Mutations in a minibinder against exodeoxyribonuclease 7 small subunit

The target is exodeoxyribonuclease 7 small subunit from Pseudomonadota.

Target sequence: MTMASAPSPVEKMAFESALAELETIVKNLESGKVSLEESITAYERGMALKSHCEAKLRDAQMKIEKIVVGSNGSLTTQKFEDK

Starting binder sequence: SEEEELLDELKKTVRKFQIALVALSDKINAGASEKSIKKALKKLKKARKKSKKAKKKFKKYLKKNGPPSKKVKRAIRAAWAAGQGLYLEDFLNQ

Backbone model:
């Protein structure tokens, strides 16, 4: 998009990469120096990146919360040992 | 300013916590070794502690000095919009 090639599809992006790009987009929008056209494009990609990151975080949190609850007596290690 | 520095530190530590959280989840999904998962869990706990400490400092600053400036309020809302809100929500709701 802003480079010579199309940006990576959000759905396939690693979390760290998606989060980094989202942070950059938000910083640019926060600056107030982005044109209307740039703002619309950035907003749409930003929303997709945000949704992607939130989905990964929620999935990870659910898995870890289940492990933590079950591991109040050290069950976390036993679960991972089961593969 | 001190306010901005405290917010920047909070944002940095939340980002590291979020990255560690997803990394642990990825290792579990990939069937990583017990040792690898324990190591990732240790990193996650450490990152969580740092983010809680930064959050506490920012809260104490705001209690002492009053509500955030307009600029800092915008920065907090921007960080929330940037996907950090899931772990900054406690701050915004507290």
């Amino acid at each position: 998009m802003t480079m010579a090639s199309a940006p990576s599809p959000v759905e396939k992006m690693a979390f760290e990469s998606a989060l980094a790009e989202l942070e950059t987009i938000v910083k640019n929008l926060e600056s107030g120096k982005v044109s209307l056209e740039e703002s619309i494009t950035a907003y749409e990609r930003g929303m997709a990146l945000k949704s992607h990151c939130e989905a990964k975080l929620r999935d990870a949190q659910m898995k870890i919360e289940k492990i933590v609850v079950g591991s109040n007596g050290s069950l976390t290690t036993q679960k991972f040992e089961d593969k | 300013s001190e306010e901005e520095e405290l917010l920047d530190e909070l944002k940095k530590t939340v980002r590291k916590f979020q990255i560690a959280l997803v990394a642990l989840s990825d290792k579990i999904n990939a069937g990583a070794s017990e040792k690898s998962i324990k190591k990732a869990l240790k990193k996650l706990k450490k990152a969580r502690k740092k983010s809680k400490k930064a959050k506490k400092k920012f809260k104490k600053y705001l209690k002492k000095n009053g509500p955030p400036s307009k600029k800092v309020k915008r920065a907090i809302r921007a960080a929330w919009a940037a996907g950090q809100g899931l772990y900054l929500e406690d701050f915004l709701n507290q």

Every structure and every reported effect comes from computational prediction, not from measurement.

1. The first variant carries N29D, in binder helix 1, where N29 hydrogen-bonds to target K63. Predicted binding after N29D is better than that of the starting design, and the variant becomes the current lead. D29 forms a salt bridge with K63, and binder A81 gains contact with target V26. A negative charge probably suits the lysine better than a neutral amide does.

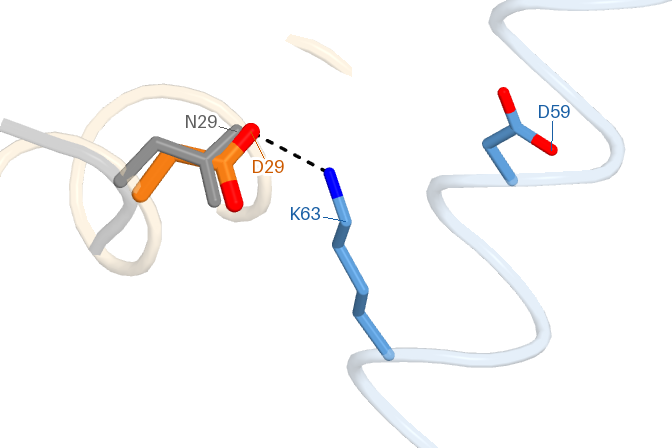
N29D near target D59 and K63, with the old side chain gray, the new one orange and target residues blue. Throughout, dashed lines are the polar contacts of just the one model drawn; only those that persist from model to model count as bonds in the text.

2. This variant combines Q18H, L21Y and D90E. In helix 1, Q18 lies against target F15 and L57, and L21 against target A60 and I64; D90, in helix 4, has no stable contact. In the prediction, the combination appears to compromise binding, and it is dropped. The binder cannot be placed reliably, so contacts cannot explain the loss.

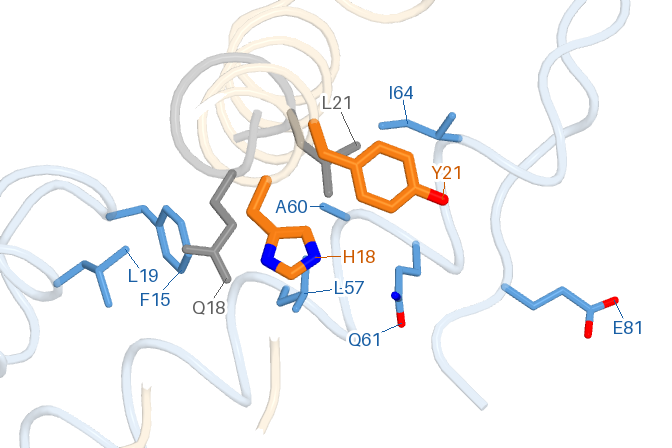
L21Y and Q18H, with target F15, L57, A60 and I64.

3. A81F enlarges a helix 3 alanine that touches target V26. Modelled binding moves neither clearly up nor down relative to the current lead, so alanine stays. F81 still meets V26, and binder W80 gains contact with target K50, but extra hydrophobic bulk here seems to offer little.

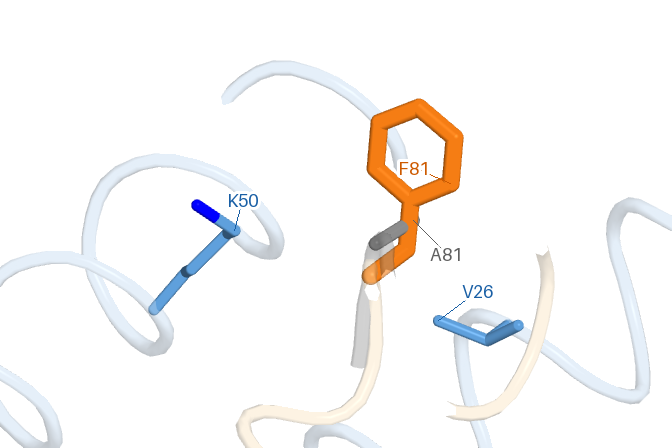
A81F, with target V26 and K50.

4. L21K replaces the leucine against target A60 and I64, while S51K replaces a helix 2 serine with no consistent partner. Once both are made, the binder is expected to grip the target far more tightly, and it becomes the current lead. K21 keeps both contacts and adds a hydrogen bond to target Q61; K51 hydrogen-bonds to the backbone of target K83. Lysine's long hydrocarbon stem and polar tip may suit both sites, though the two contributions are not separated.

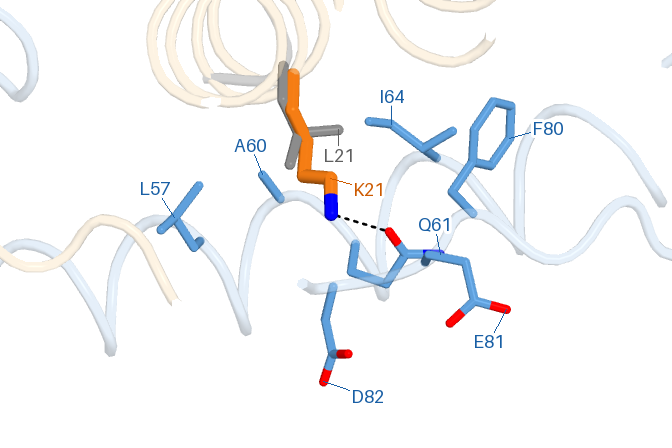
L21K, with target A60, Q61 and I64.

5. D29Y, L44M and W80H alter, respectively, the salt bridge to target K63, a helix 2 contact with target I64 and F80, and a helix 3 contact with target K50. Relative to the current lead, they make a poorer predicted binder and are discarded. M44 keeps its partners and binder L41 reaches target L75, but Y29 and H80 only graze their lysines. The lost salt bridge is one plausible cause.

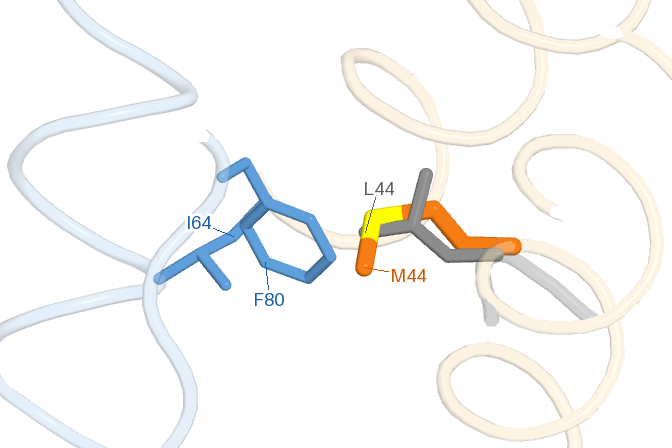
L44M, with target I64 and F80.

6. A82L changes a helix 3 alanine resting against target E23 and V26. Computed binding is worse than that of the current lead, which keeps A82. L82 touches target V26 and Y43, while binder V22 loses target K56 and binder A81 loses V26. The larger side chain may push the helices out of their close fit.

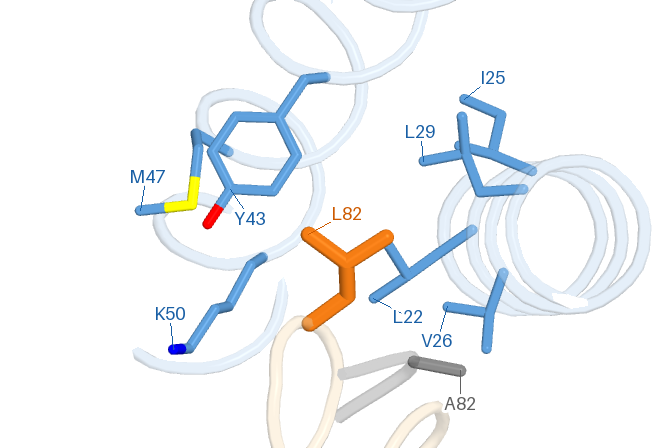
A82L, with the old binder laid onto the new pose, near target L22, V26 and Y43.

7. K21Y replaces the helix 1 lysine that lies across target A60 and I64 and hydrogen-bonds to Q61. In the model, the mutation appears to compromise binding severely, and it is rejected. Y21 touches Q61 and I64 without the hydrogen bond or the A60 contact, and binder R48 loses target F80. A rigid, uncharged ring probably cannot reproduce lysine's fit.

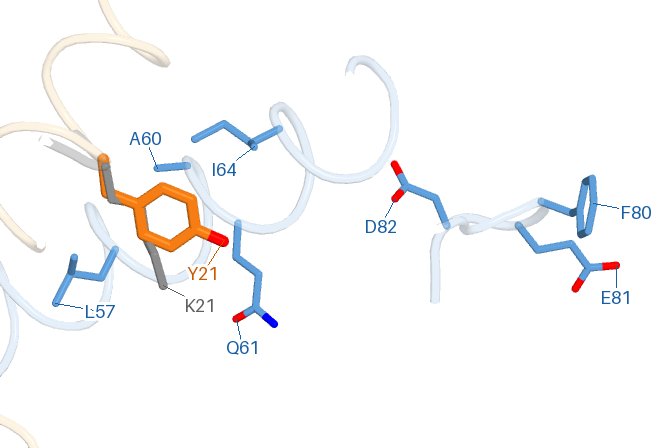
K21Y, with target A60, Q61, I64 and F80.

8. R48L changes a helix 2 residue against target F80, and Y87F a helix 4 residue that now lies against target K83. Predicted binding moves downward from the current lead, and neither is kept. L48 retains F80, which binder L41 also reaches, but F87 has no lasting contact. Losing either the arginine's charge or the tyrosine's hydroxyl near the target's charged tail could be responsible.

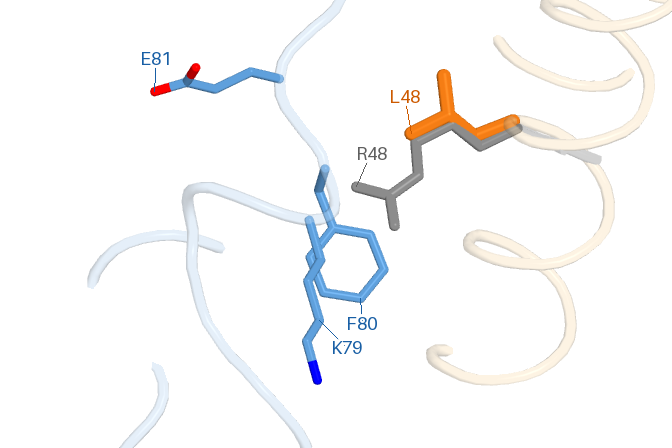
R48L, with target K79, F80 and E81.

9. I28K and D29N change helix 1 neighbours that touch target I67 and pair with target K63, respectively. With both made, the binder is expected to hold the target more loosely than the current lead does, so both are dropped. K28 still meets I67, N29 returns to a hydrogen bond, and binder V22 loses target K56. The first variant suggests that giving up the salt bridge contributes; the effect of K28 is unresolved.

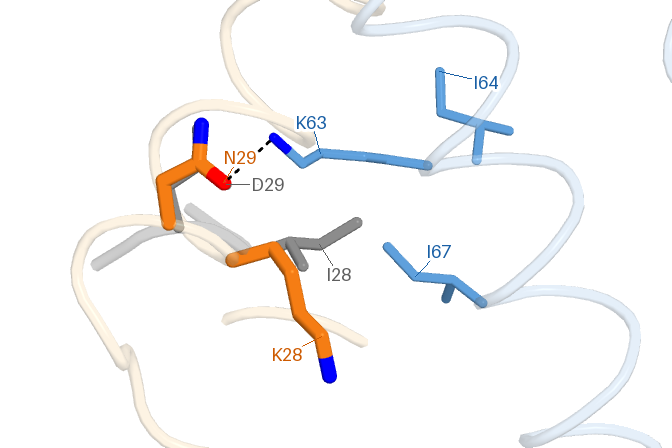
I28K and D29N, with target K63, I64 and I67.

10. K21L removes the lysine bonded to target Q61, and G83V replaces a loop glycine that skims target L22 and K50. Relative to the current lead, the pair makes a far poorer predicted binder and is discarded. L21 keeps target A60 and I64 but cannot form the hydrogen bond, while V83 meets target C53 and E54. This fits a preference for lysine at 21, although valine may also strain the loop.

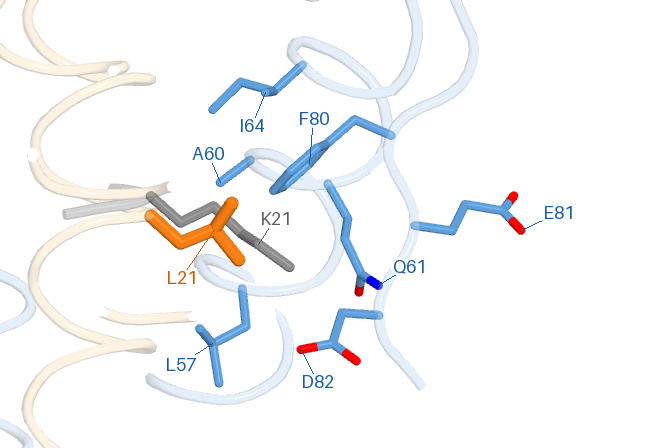
K21L, with target A60, Q61 and I64.

11. V22I adds one carbon to a helix 1 residue seated among target F15, K56 and L57. Modelled binding is on par with that of the current lead, and valine stays. I22 has the same partners, and binder I28 gains target I64. The site seems to accept either branched hydrophobic residue.

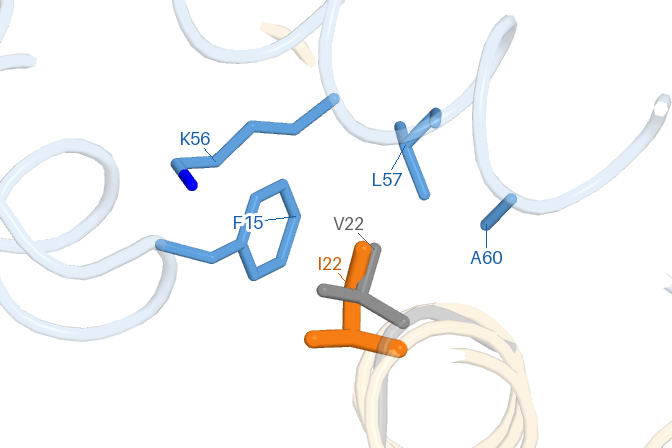
V22I, with target F15, K56, L57 and A60.

12. F17Y alters a helix 1 contact with target F80, and A78Q a helix 3 residue just brushing target V26 and E30. The pair appears neutral in the prediction and is not carried forward. Y17 adds a hydrogen bond to target D82 and Q78 meets V26 and E30 more fully, but binder L44 loses target I64. These changes may offset one another or simply matter little.

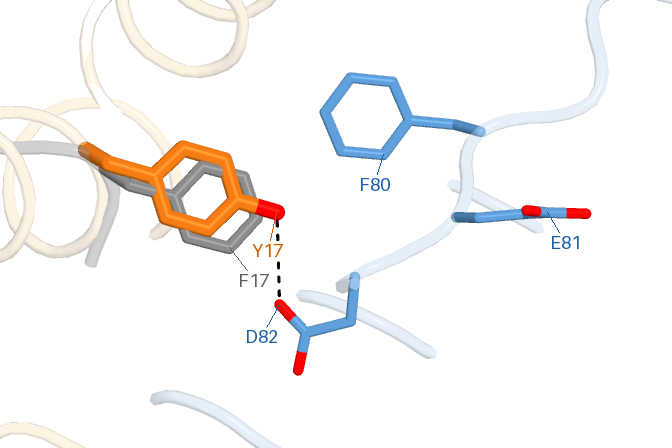
F17Y, with target F80, E81 and D82.

13. K21Y, at the lysine bonded to target Q61, is now paired with L41F, at a helix 2 leucine grazing target V68 and F80. Computed binding moves sharply downward, and the current lead stands. Y21 again lacks the hydrogen bond, F41 meets target V69, and binder D29 comes close to the like-charged target D59. Since K21Y alone gives a large loss, it probably accounts for much of this one.

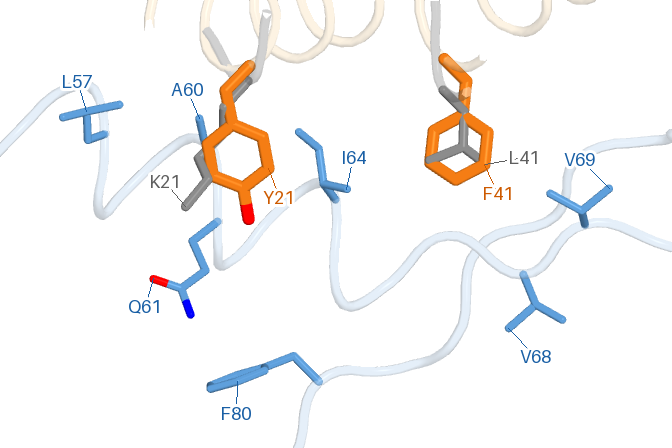
K21Y and L41F, with target Q61, I64, V68 and V69.

14. L24A shortens a helix 1 residue against target I64, while W80V and A81R change helix 3 residues touching target K50 and V26, respectively. Once these are made, the binder is predicted to grip more tightly, and it becomes the current lead. R81 keeps V26 and forms a salt bridge with target E30; A24 and V80 scarcely reach their partners. Among other shifts, binder L41 gains I64 as K21 leaves it for closer contact with target Q61. The salt bridge is a likely contributor, but no mutation is isolated.

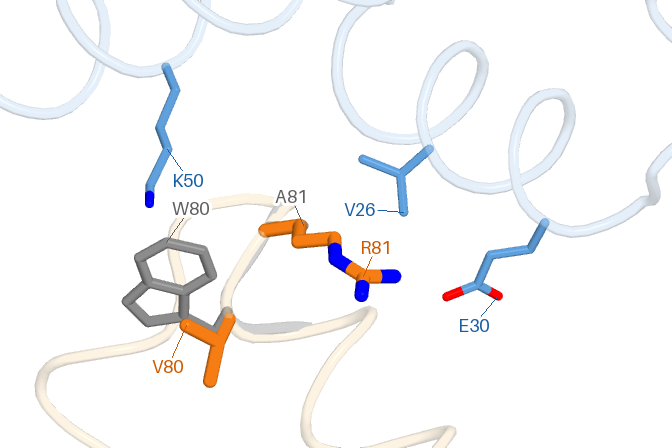
A81R and W80V, with target V26, E30 and K50.

15. I19E changes a helix 1 residue lying on target F15 and E16, and Y87L a helix 4 residue that now lacks a stable partner. Relative to the current lead, they make a far poorer predicted binder and are rejected. No reliable bound arrangement emerges. A carboxylate beside hydrophobic F15 and acidic E16 is plausibly unfavourable, though Y87L may share the blame.

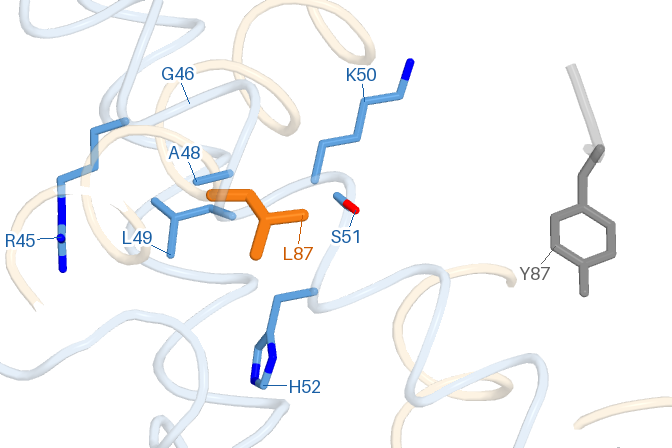
Y87L, with the variant laid onto the earlier design's pose, near target R45, L49, K50 and H52.

16. Y87F and L88M change two helix 4 residues, neither in regular contact with the target. Predicted binding is worse than that of the current lead, and neither is kept. F87 only brushes target K83, M88 finds no partner, and binder R15 loses its packing against target E23. The local contacts do not explain the decline, which may be indirect.

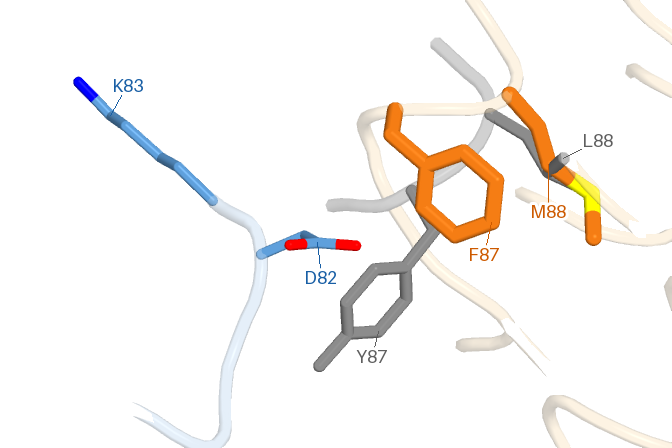
Y87F and L88M, with target D82 and K83.

17. R74K replaces a helix 3 arginine that hydrogen-bonds to the backbone of target E30. In the model, this appears to weaken binding, so arginine stays. K74 keeps the charge but hardly reaches E30. Arginine's longer reach and broader hydrogen-bonding group probably matter more than charge alone.

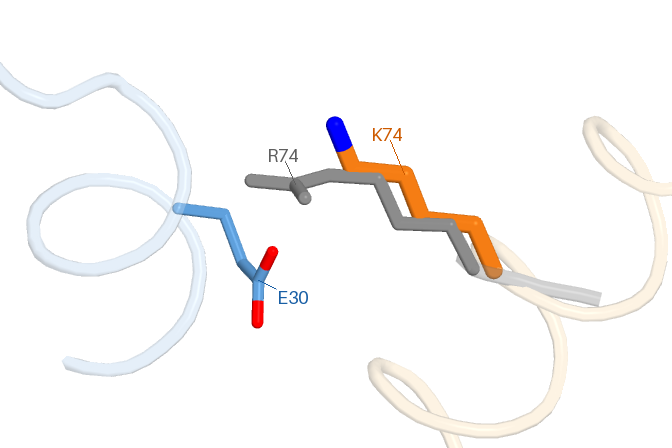
R74K, with target E30.

18. F17R changes a helix 1 residue now without a consistent contact, and R81N the helix 3 arginine paired with target E30. Modelled binding moves downward relative to the current lead, and both are dropped. R17 touches target D82 and N81 keeps target V26, but the salt bridge disappears, as does binder R74's hydrogen bond. Losing both links to E30 is the likeliest cause, although F17R is not tested alone.

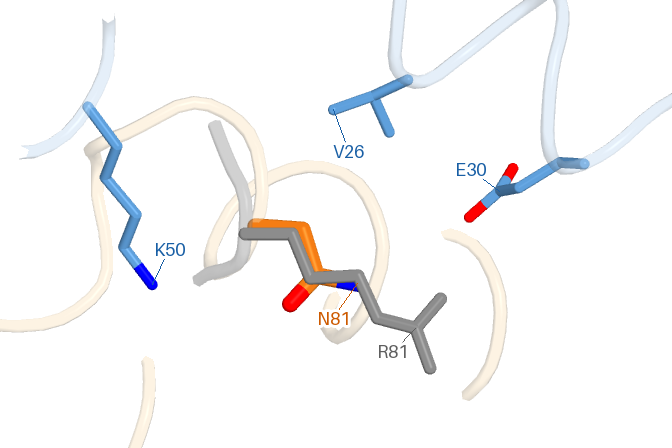
R81N, with target V26, E30 and K50.

The best design overall is variant 14, which carries N29D, L21K, S51K, L24A, W80V and A81R. It is predicted to bind far better than the starting design, and its interface is modelled with confidence.

Final binder sequence: SEEEELLDELKKTVRKFQIAKVAASDKIDAGASEKSIKKALKKLKKARKKKKKAKKKFKKYLKKNGPPSKKVKRAIRAAVRAGQGLYLEDFLNQ

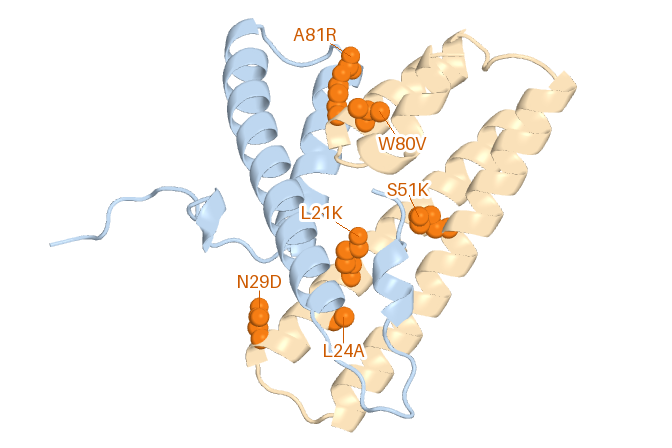
The whole final complex, with the target pale blue, the binder pale orange and side chains that differ from the start as orange spheres.

The predictions favor a binder that covers this target's hydrophobic surface and pairs with the polar residues around it. On helix 1, Q18, I19 and V22 together cover target F15 and L57, S25 meets target A60, and I28 joins L41 and L44 of helix 2 around target I64. Position 22 accepts valine or isoleucine. Single mutations support lysine at 21 for target Q61, aspartate at 29 for target K63, arginine at 74 for the backbone of target E30, and a small residue at 82. Arginine at 81, paired with E30, is supported only by combined mutations, and the salt bridge from binder R15 to target E23 is untested.

The predictions disfavor tyrosine at binder position 21, loss of the negative charge at 29, lysine at 74 and leucine's bulk at 82. Less certainly, they argue against an acid at 19 and against replacing Y87, since every variant that does so fares worse, always alongside another mutation. Added bulk or extra contact, as with phenylalanine at 81, is not in itself enough to improve predicted binding.